# Mutating an antibody Fv against an Allisonella CPCC family cysteine-rich protein

Target sequence: MEEADRSHICPVCRKHKFKWFNASEECSVCGWIDDAVQEKYPDWGGCQNDMSLNEARKAYKEGRPIE

Starting Fv: VH: QVQLQESGAEVMKPGASVKISCKATGYTSTSTLMEWMKQRPGGGLEYIGEIYMDDGSTYYNEKFKGKATFTADTSSNTAYMQLSSLTSEDSAVYYCARPGDNEMYWGQGTTLTVSS VL: DIELTQSPATLSVTPGDSVSLSCRASQSVSSSFHWYQQKSHEPPRLLIKYATHLQSGIPSRFSGSGSGTDFTLSINSVETEDFGMYFCGQVYDELITFGGGTKLEIK

Co-folded model of the target and the binder:
Amino acid sequence: MEEADRSHICPVCRKHKFKWFNASEECSVCGWIDDAVQEKYPDWGGCQNDMSLNEARKAYKEGRPIE
Amino acid sequence: QVQLQESGAEVMKPGASVKISCKATGYTSTSTLMEWMKQRPGGGLEYIGEIYMDDGSTYYNEKFKGKATFTADTSSNTAYMQLSSLTSEDSAVYYCARPGDNEMYWGQGTTLTVSS
Amino acid sequence: DIELTQSPATLSVTPGDSVSLSCRASQSVSSSFHWYQQKSHEPPRLLIKYATHLQSGIPSRFSGSGSGTDFTLSINSVETEDFGMYFCGQVYDELITFGGGTKLEIK
Repeated sequence: MEEADRSHICPVCRKHKFKWFNASEECSVCGWIDDAVQEKYPDWGGCQNDMSLNEARKAYKEGRPIE
Repeated sequence: QVQLQESGAEVMKPGASVKISCKATGYTSTSTLMEWMKQRPGGGLEYIGEIYMDDGSTYYNEKFKGKATFTADTSSNTAYMQLSSLTSEDSAVYYCARPGDNEMYWGQGTTLTVSS
Repeated sequence: DIELTQSPATLSVTPGDSVSLSCRASQSVSSSFHWYQQKSHEPPRLLIKYATHLQSGIPSRFSGSGSGTDFTLSINSVETEDFGMYFCGQVYDELITFGGGTKLEIK
């Protein structure tokens, strides 16, 4: 499997590069846990992260913790 | 209230093409994703593919490449699926679906009948 | 392609019975896995997202379990409104796939 072809930037903070696709890696900058479902469906919470991607982006911008 | 309204049932002859529409109203998410599914009588669901209506990018299940073509009209918040070179195997109910608020919203379905 | 195999194809039960529906994936999908209910002449309805998350408005008699390749939908004390088709689906990779369905019908 070509993991490098599936690497990507944290969609919340955009300051951390995940090494593996959908492997539940936690972003070292903002705490977002990589989840392909939440990236595809950005208004879904209760997946790897309790917040949805859109909720997490708002929280990060406002300086609130990601959950 | 989110609603996905599909165009009405179609009866078509083999070899023709048909274009099914799906109009979203009441939708407030920033996602522009629209997915398309096929369901034959007594059969399971098949994913045909999807379109992001904002930039027109698409993904097609390999099984449906050359059969289905997705387009969108952002001004009317409407997605389209064209099915070409129709055969009896294309007779099915076709659904559009769109994610939002911890949910998946589905159109009411468009019944396509292809018969001679 | 990730195949989802549902079993059984049909469950015939009396209201009040408790049942389990099985779905097996041909490779791990982690928890990127969902259950849908479809009643006659209706579109599917998302029942459980992400393997175990019960959707708002779905009765607590429904529950989902599993991760990886083996998933179960449980219905404790089936009610008459529960009869219909149940599909599993995975959104692990770009190609979404569904199981063939389980028909829950009155005995």

The starting Fv sat mainly on the target stretch from Asp35 to Gln48, a short helix and its adjoining loops. The heavy chain (HC) surrounded Lys40 and Tyr41 and hydrogen-bonded along Asp43, Trp44 and Gly45. The light chain (LC) also lay against Trp44 and reached Asp35, Val37, Cys47 and Gln48.

Every structure and outcome here was computed, with nothing measured in a lab. Binder residues carry an HC or LC prefix, and unprefixed residues are the target's. Numbering is sequential along each chain. Each round was compared with the incumbent, the best design up to then.

## Round 1: HC Met104→Val + LC His34→Phe

HC Met104, in CDR-H3, rested against Tyr41 and Trp44, and LC His34, in CDR-L1, against Trp44. The variant was predicted to bind worse. Valine reached only Trp44, phenylalanine found no steady partner, and the hydrogen bond from HC Gly100 to Trp44 disappeared. Looser packing around the target's two rings may explain the drop.

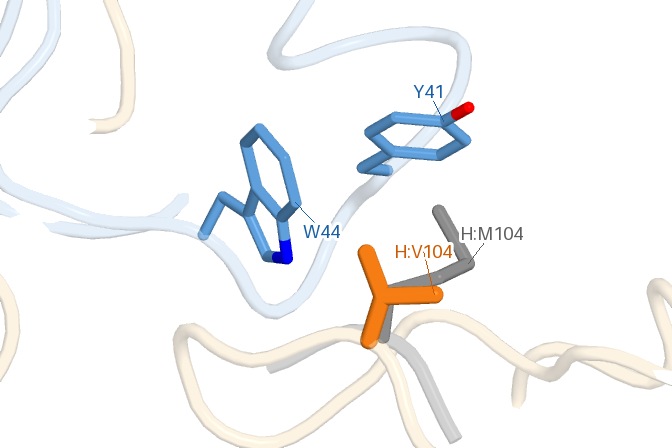
HC Met104→Val beside Tyr41 and Trp44, with the old side chain gray, the new one orange and target residues blue. Throughout, dashed lines are the polar contacts of just the one model drawn; the text counts only contacts that most of the models share.

## Round 2: HC Asp101→Thr + LC His53→Lys

HC Asp101 only grazed Asp43, as LC His53 did Gly46. Predicted affinity was higher, and the pair entered the incumbent. Both new residues stayed peripheral, but in CDR-L3, LC Tyr92 met Asn22 and LC Asp93 formed a salt bridge with Arg6, while HC Glu35 lost its bridge to Lys40. Removing a negative charge near Asp43 may have helped, though neither mutation was tested alone.

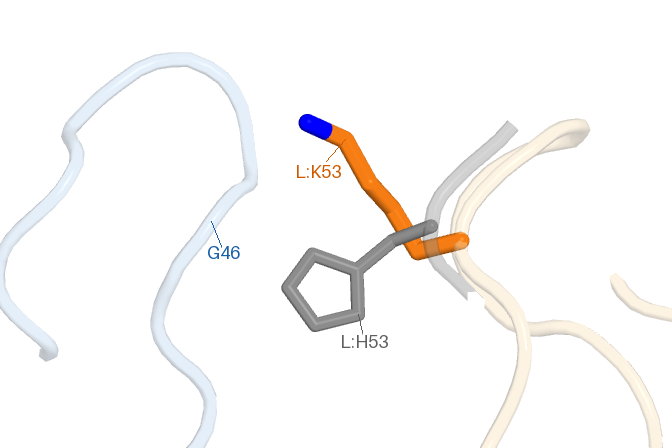
LC His53→Lys near Gly46.

## Round 3: HC Asn102→Tyr + HC Glu103→His

In CDR-H3, HC Asn102 hydrogen-bonded to the backbones of Asp43 and Gly45, and the main chain of HC Glu103 to Trp44. The modelled interaction got far weaker. The Fv could not be placed reliably, so it is only an inference that the bulky rings disrupted this close backbone fit.

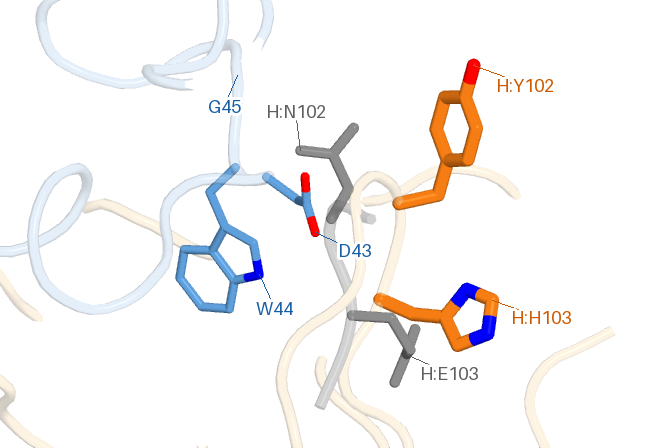
HC Asn102→Tyr + HC Glu103→His with Asp43, Trp44 and Gly45.

## Round 4: HC Gly100→Trp + LC Tyr50→Arg

The backbone of HC Gly100 bonded to Trp44. LC Tyr50, in CDR-L2, lay across Asp35, Val37 and Cys47, hydrogen-bonding to Asp35 and the Gln48 backbone. This pair came out far behind in the prediction. No trustworthy complex emerged; crowding in CDR-H3 and loss of the tyrosine ring were both plausible causes.

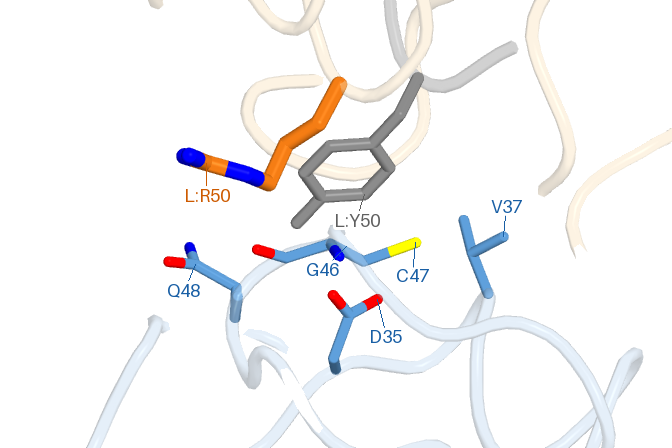
LC Tyr50→Arg among Asp35, Val37, Cys47 and Gln48.

## Round 5: HC Ser29→Lys + HC Glu35→Phe

In CDR-H1, HC Ser29 hydrogen-bonded to Asp43 and HC Glu35 to Tyr41. The mutations were predicted to impair binding severely, and the binding geometry became uncertain. Lysine near an aspartate looks attractive, but phenylalanine cannot replace glutamate's hydrogen bond, which may have outweighed any gain.

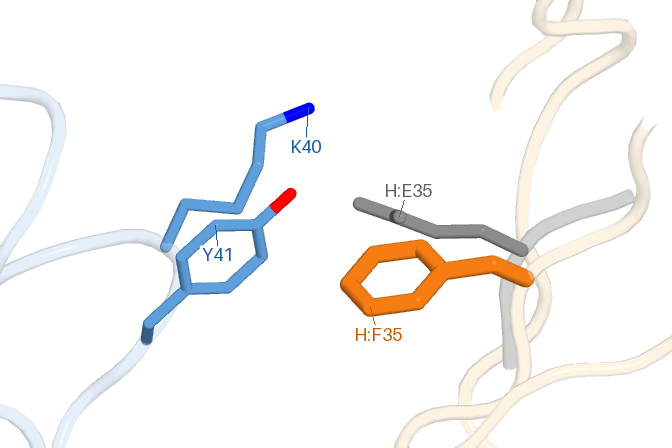
HC Glu35→Phe, laid onto the earlier design's pose, with Lys40 and Tyr41.

## Round 6: HC Gly100→Arg + HC Glu103→Met

Both original residues held Trp44 through their backbones. Predicted affinity was much lower, with no dependable structure to inspect. Backbone bonds can survive a substitution in principle, but a long side chain in place of glycine may have reshaped the loop presenting them.

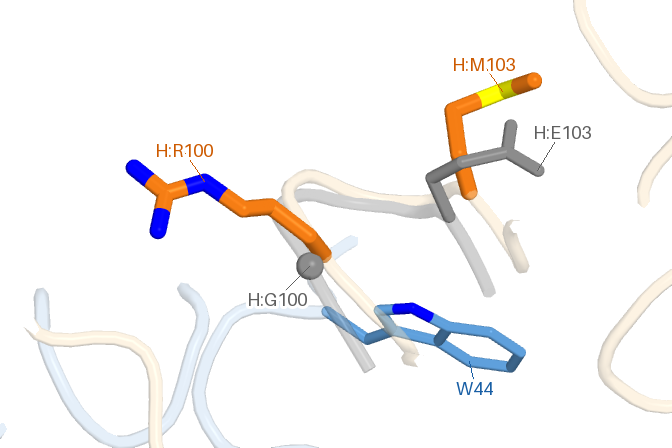
HC Gly100→Arg + HC Glu103→Met around Trp44.

## Round 7: HC Glu35→Met + HC Gly100→Leu

HC Glu35 had bonded to Tyr41, and HC Gly100 to Trp44. The variant was predicted to bind far worse. The Fv shifted, with methionine against Trp20 and leucine brushing Ser24, and CDR-H1 lost contacts with Pro42, Asp43 and Asn54. The hydrophobic pair apparently fitted the original site poorly.

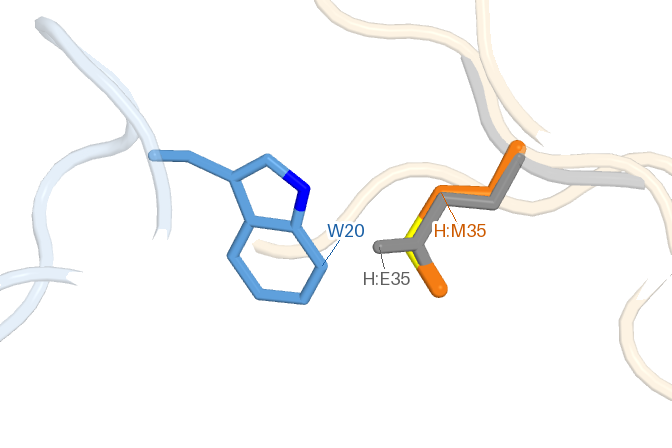
HC Glu35→Met near Trp20, with the old binder laid onto the new pose.

## Round 8: HC Gly100→Val + LC Ile96→Asp

HC Gly100 bonded to Trp44, while LC Ile96, in CDR-L3, skimmed Lys40 and Tyr41. The modelled interaction got much weaker. Yet valine kept the backbone bond, and both LC Asp96 and HC Glu35 bridged to Lys40, although the Arg6 bridge went. The contacts did not explain so large a drop; loop strain or the cost of burying a charge might.

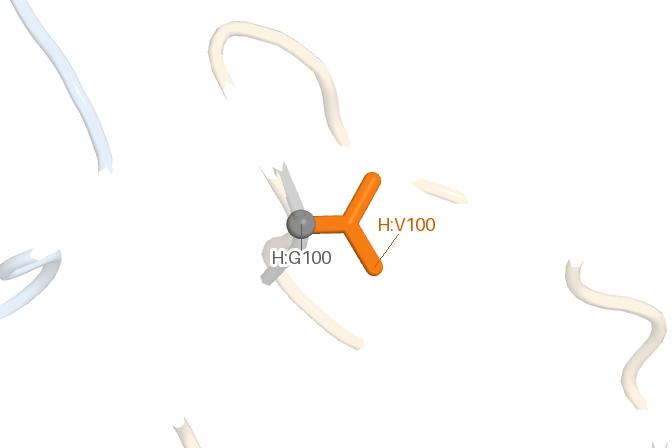
HC Gly100→Val, with no target residue close enough to draw.

## Round 9: HC Asn102→Met + LC Lys49→Ile

HC Asn102 bonded to Asp43 and Gly45, and the framework residue LC Lys49 lay along Trp44 and bonded to the Gly45 backbone. The pair was predicted to impair binding greatly. Both replacements touched Trp44, and methionine also Gly45, but those hydrogen bonds and the Arg6 bridge vanished. Nonpolar contact seemed a poor substitute along this stretch of backbone.

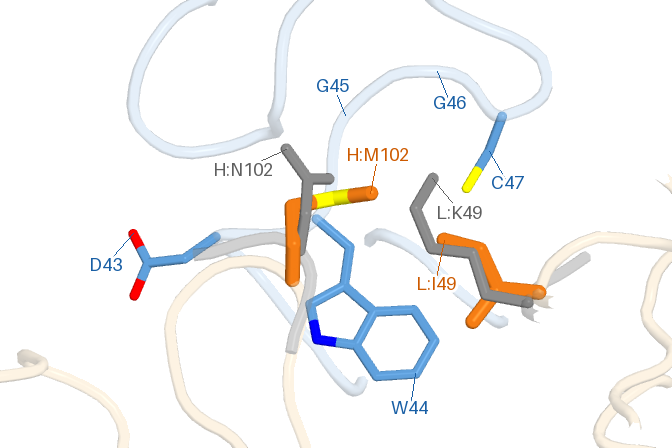
HC Asn102→Met + LC Lys49→Ile along Asp43 to Cys47.

## Round 10: LC Ser32→Ala + LC Val91→Thr

LC Ser32, in CDR-L1, hydrogen-bonded to Asn22, and LC Val91, in CDR-L3, touched Lys40 and Tyr41. The variant came out ahead in the prediction and became the incumbent. Alanine merely brushed Val37, threonine kept only Tyr41, and the Arg6 bridge was lost. These contacts did not explain the gain, but suggested that the lost polar links were dispensable.

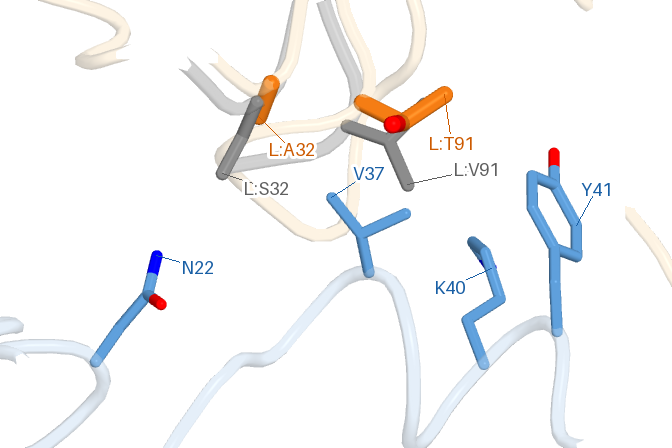
LC Ser32→Ala + LC Val91→Thr with Asn22, Val37, Lys40 and Tyr41.

## Round 11: HC Met104→Ile + LC Lys49→Asn

HC Met104 touched Tyr41, while LC Lys49 still engaged Trp44 and Gly45. Predicted affinity was lower. Isoleucine contacted both Tyr41 and Trp44, and asparagine stayed on Trp44 but missed the Gly45 bond. As in round 9, the long reach of lysine's amino group may have mattered.

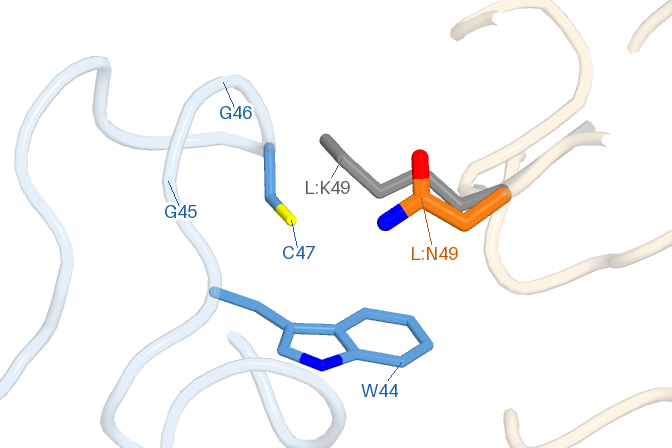
LC Lys49→Asn beside Trp44 to Cys47.

## Round 12: LC Ala32→Val + LC Tyr50→Pro

LC Ala32 grazed Val37, and LC Tyr50 covered Asp35, Val37 and Cys47. The variant was predicted to bind much worse. Valine contacted Asn22, Ala36 and Val37, but proline gave up Asp35, and LC His34 left Trp44. Extra packing nearby apparently could not make up for the tyrosine, and proline may also have distorted CDR-L2.

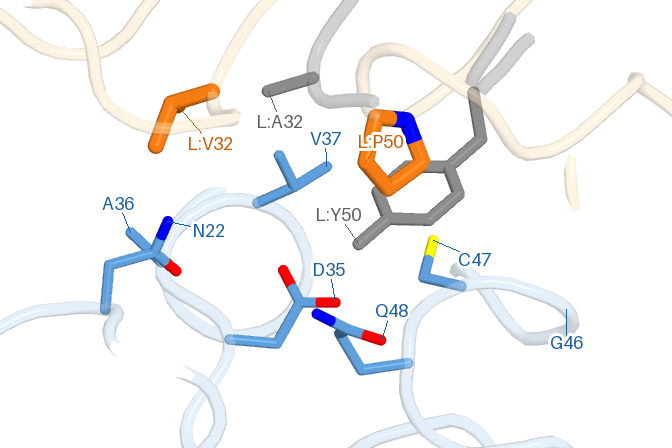
LC Ala32→Val + LC Tyr50→Pro with Asn22, Asp35, Ala36, Val37 and Cys47.

## Round 13: LC Tyr50→Gln + LC Glu94→Thr

LC Tyr50 held the same patch, while LC Glu94, in CDR-L3, hardly reached Lys40. The modelled interaction got weaker. Glutamine retained only Cys47, and threonine made glancing contact with Glu3 and Lys40. A polar side chain without the ring seemed unable to span Asp35 and Val37.

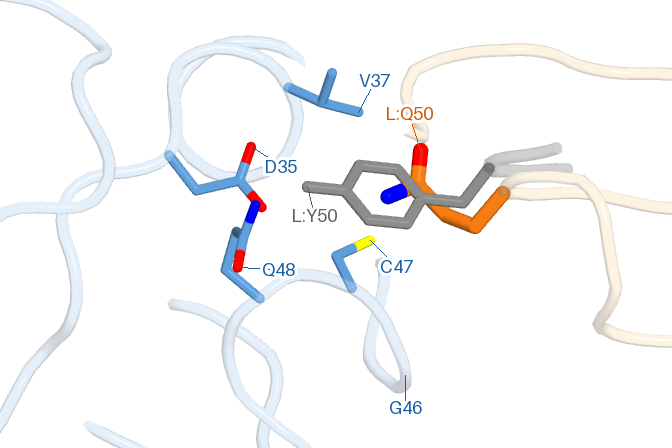
LC Tyr50→Gln among Asp35, Val37, Cys47 and Gln48.

## Round 14: LC Thr52→Ser + LC Leu95→Pro

Neither LC Thr52 in CDR-L2 nor LC Leu95 in CDR-L3 touched the target consistently. The pair was predicted to improve binding and joined the incumbent. The replacements made no steady contact either, but LC Tyr50 gained a hydrogen bond to Gln48, LC Tyr92 reached Phe21, and LC Asp93 regained Arg6. Proline may have favorably stiffened CDR-L3, although serine could also have contributed.

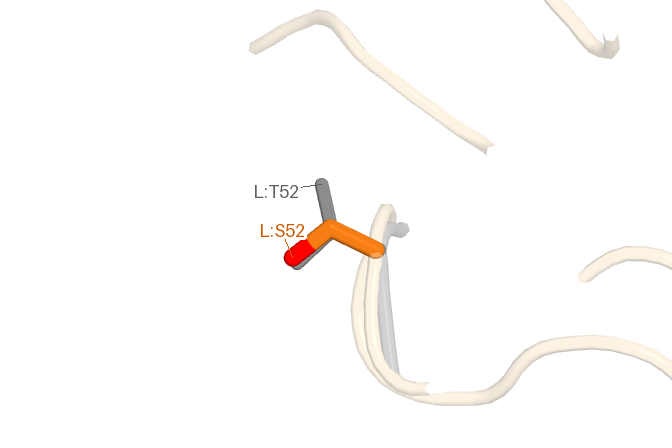
LC Thr52→Ser, with no target residue near enough to show.

## Round 15: LC Ser30→Lys + LC Tyr50→Asn

LC Ser30, in CDR-L1, brushed Gln48, while LC Tyr50 bonded to Asp35 and Gln48 and covered Val37 and Cys47. The variant came out far behind in the prediction. Lysine found Ala23, but asparagine kept only Cys47, again pointing to the missing tyrosine as a likely cause.

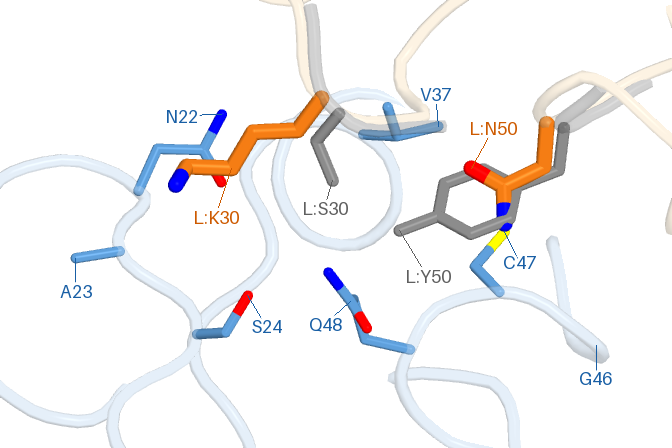
LC Ser30→Lys + LC Tyr50→Asn with Ala23, Val37, Cys47 and Gln48.

## The final design and what the predictions favored

The best design came from round 14 and was predicted to bind far better than the start, with a confidently modelled interface. It carried HC Asp101→Thr + LC Ser32→Ala + LC Thr52→Ser + LC His53→Lys + LC Val91→Thr + LC Leu95→Pro.

Final Fv: VH: QVQLQESGAEVMKPGASVKISCKATGYTSTSTLMEWMKQRPGGGLEYIGEIYMDDGSTYYNEKFKGKATFTADTSSNTAYMQLSSLTSEDSAVYYCARPGTNEMYWGQGTTLTVSS VL: DIELTQSPATLSVTPGDSVSLSCRASQSVSSAFHWYQQKSHEPPRLLIKYASKLQSGIPSRFSGSGSGTDFTLSINSVETEDFGMYFCGQTYDEPITFGGGTKLEIK

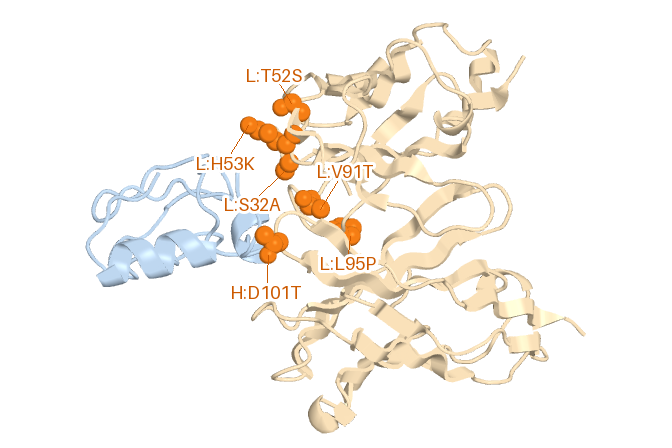
The final complex, with the target pale blue, the binder pale orange and side chains that differ from the start as orange spheres.

Because mutations always came in pairs, preferences at single positions remain inferences. The predictions favored preserving the core around Tyr41 and Trp44: a hydrogen-bond acceptor at HC Glu35, flexible packing from HC Met104, the ring of LC His34, and no side chain at HC Gly100. They favored polar partners, HC Asn102 and LC Lys49, for the backbone from Asp43 to Gly45, and the ring and hydroxyl of LC Tyr50 for Asp35, Val37, Cys47 and Gln48. In the final model, acidic HC Glu50 and LC Glu94 paired with Lys40.

Predicted gains came from modest changes around that core and from outside the direct contacts. The changes to avoid were enlarging HC Gly100, replacing LC Tyr50, and trading the core's hydrogen bonds for hydrophobic bulk, even where new contacts appeared in return.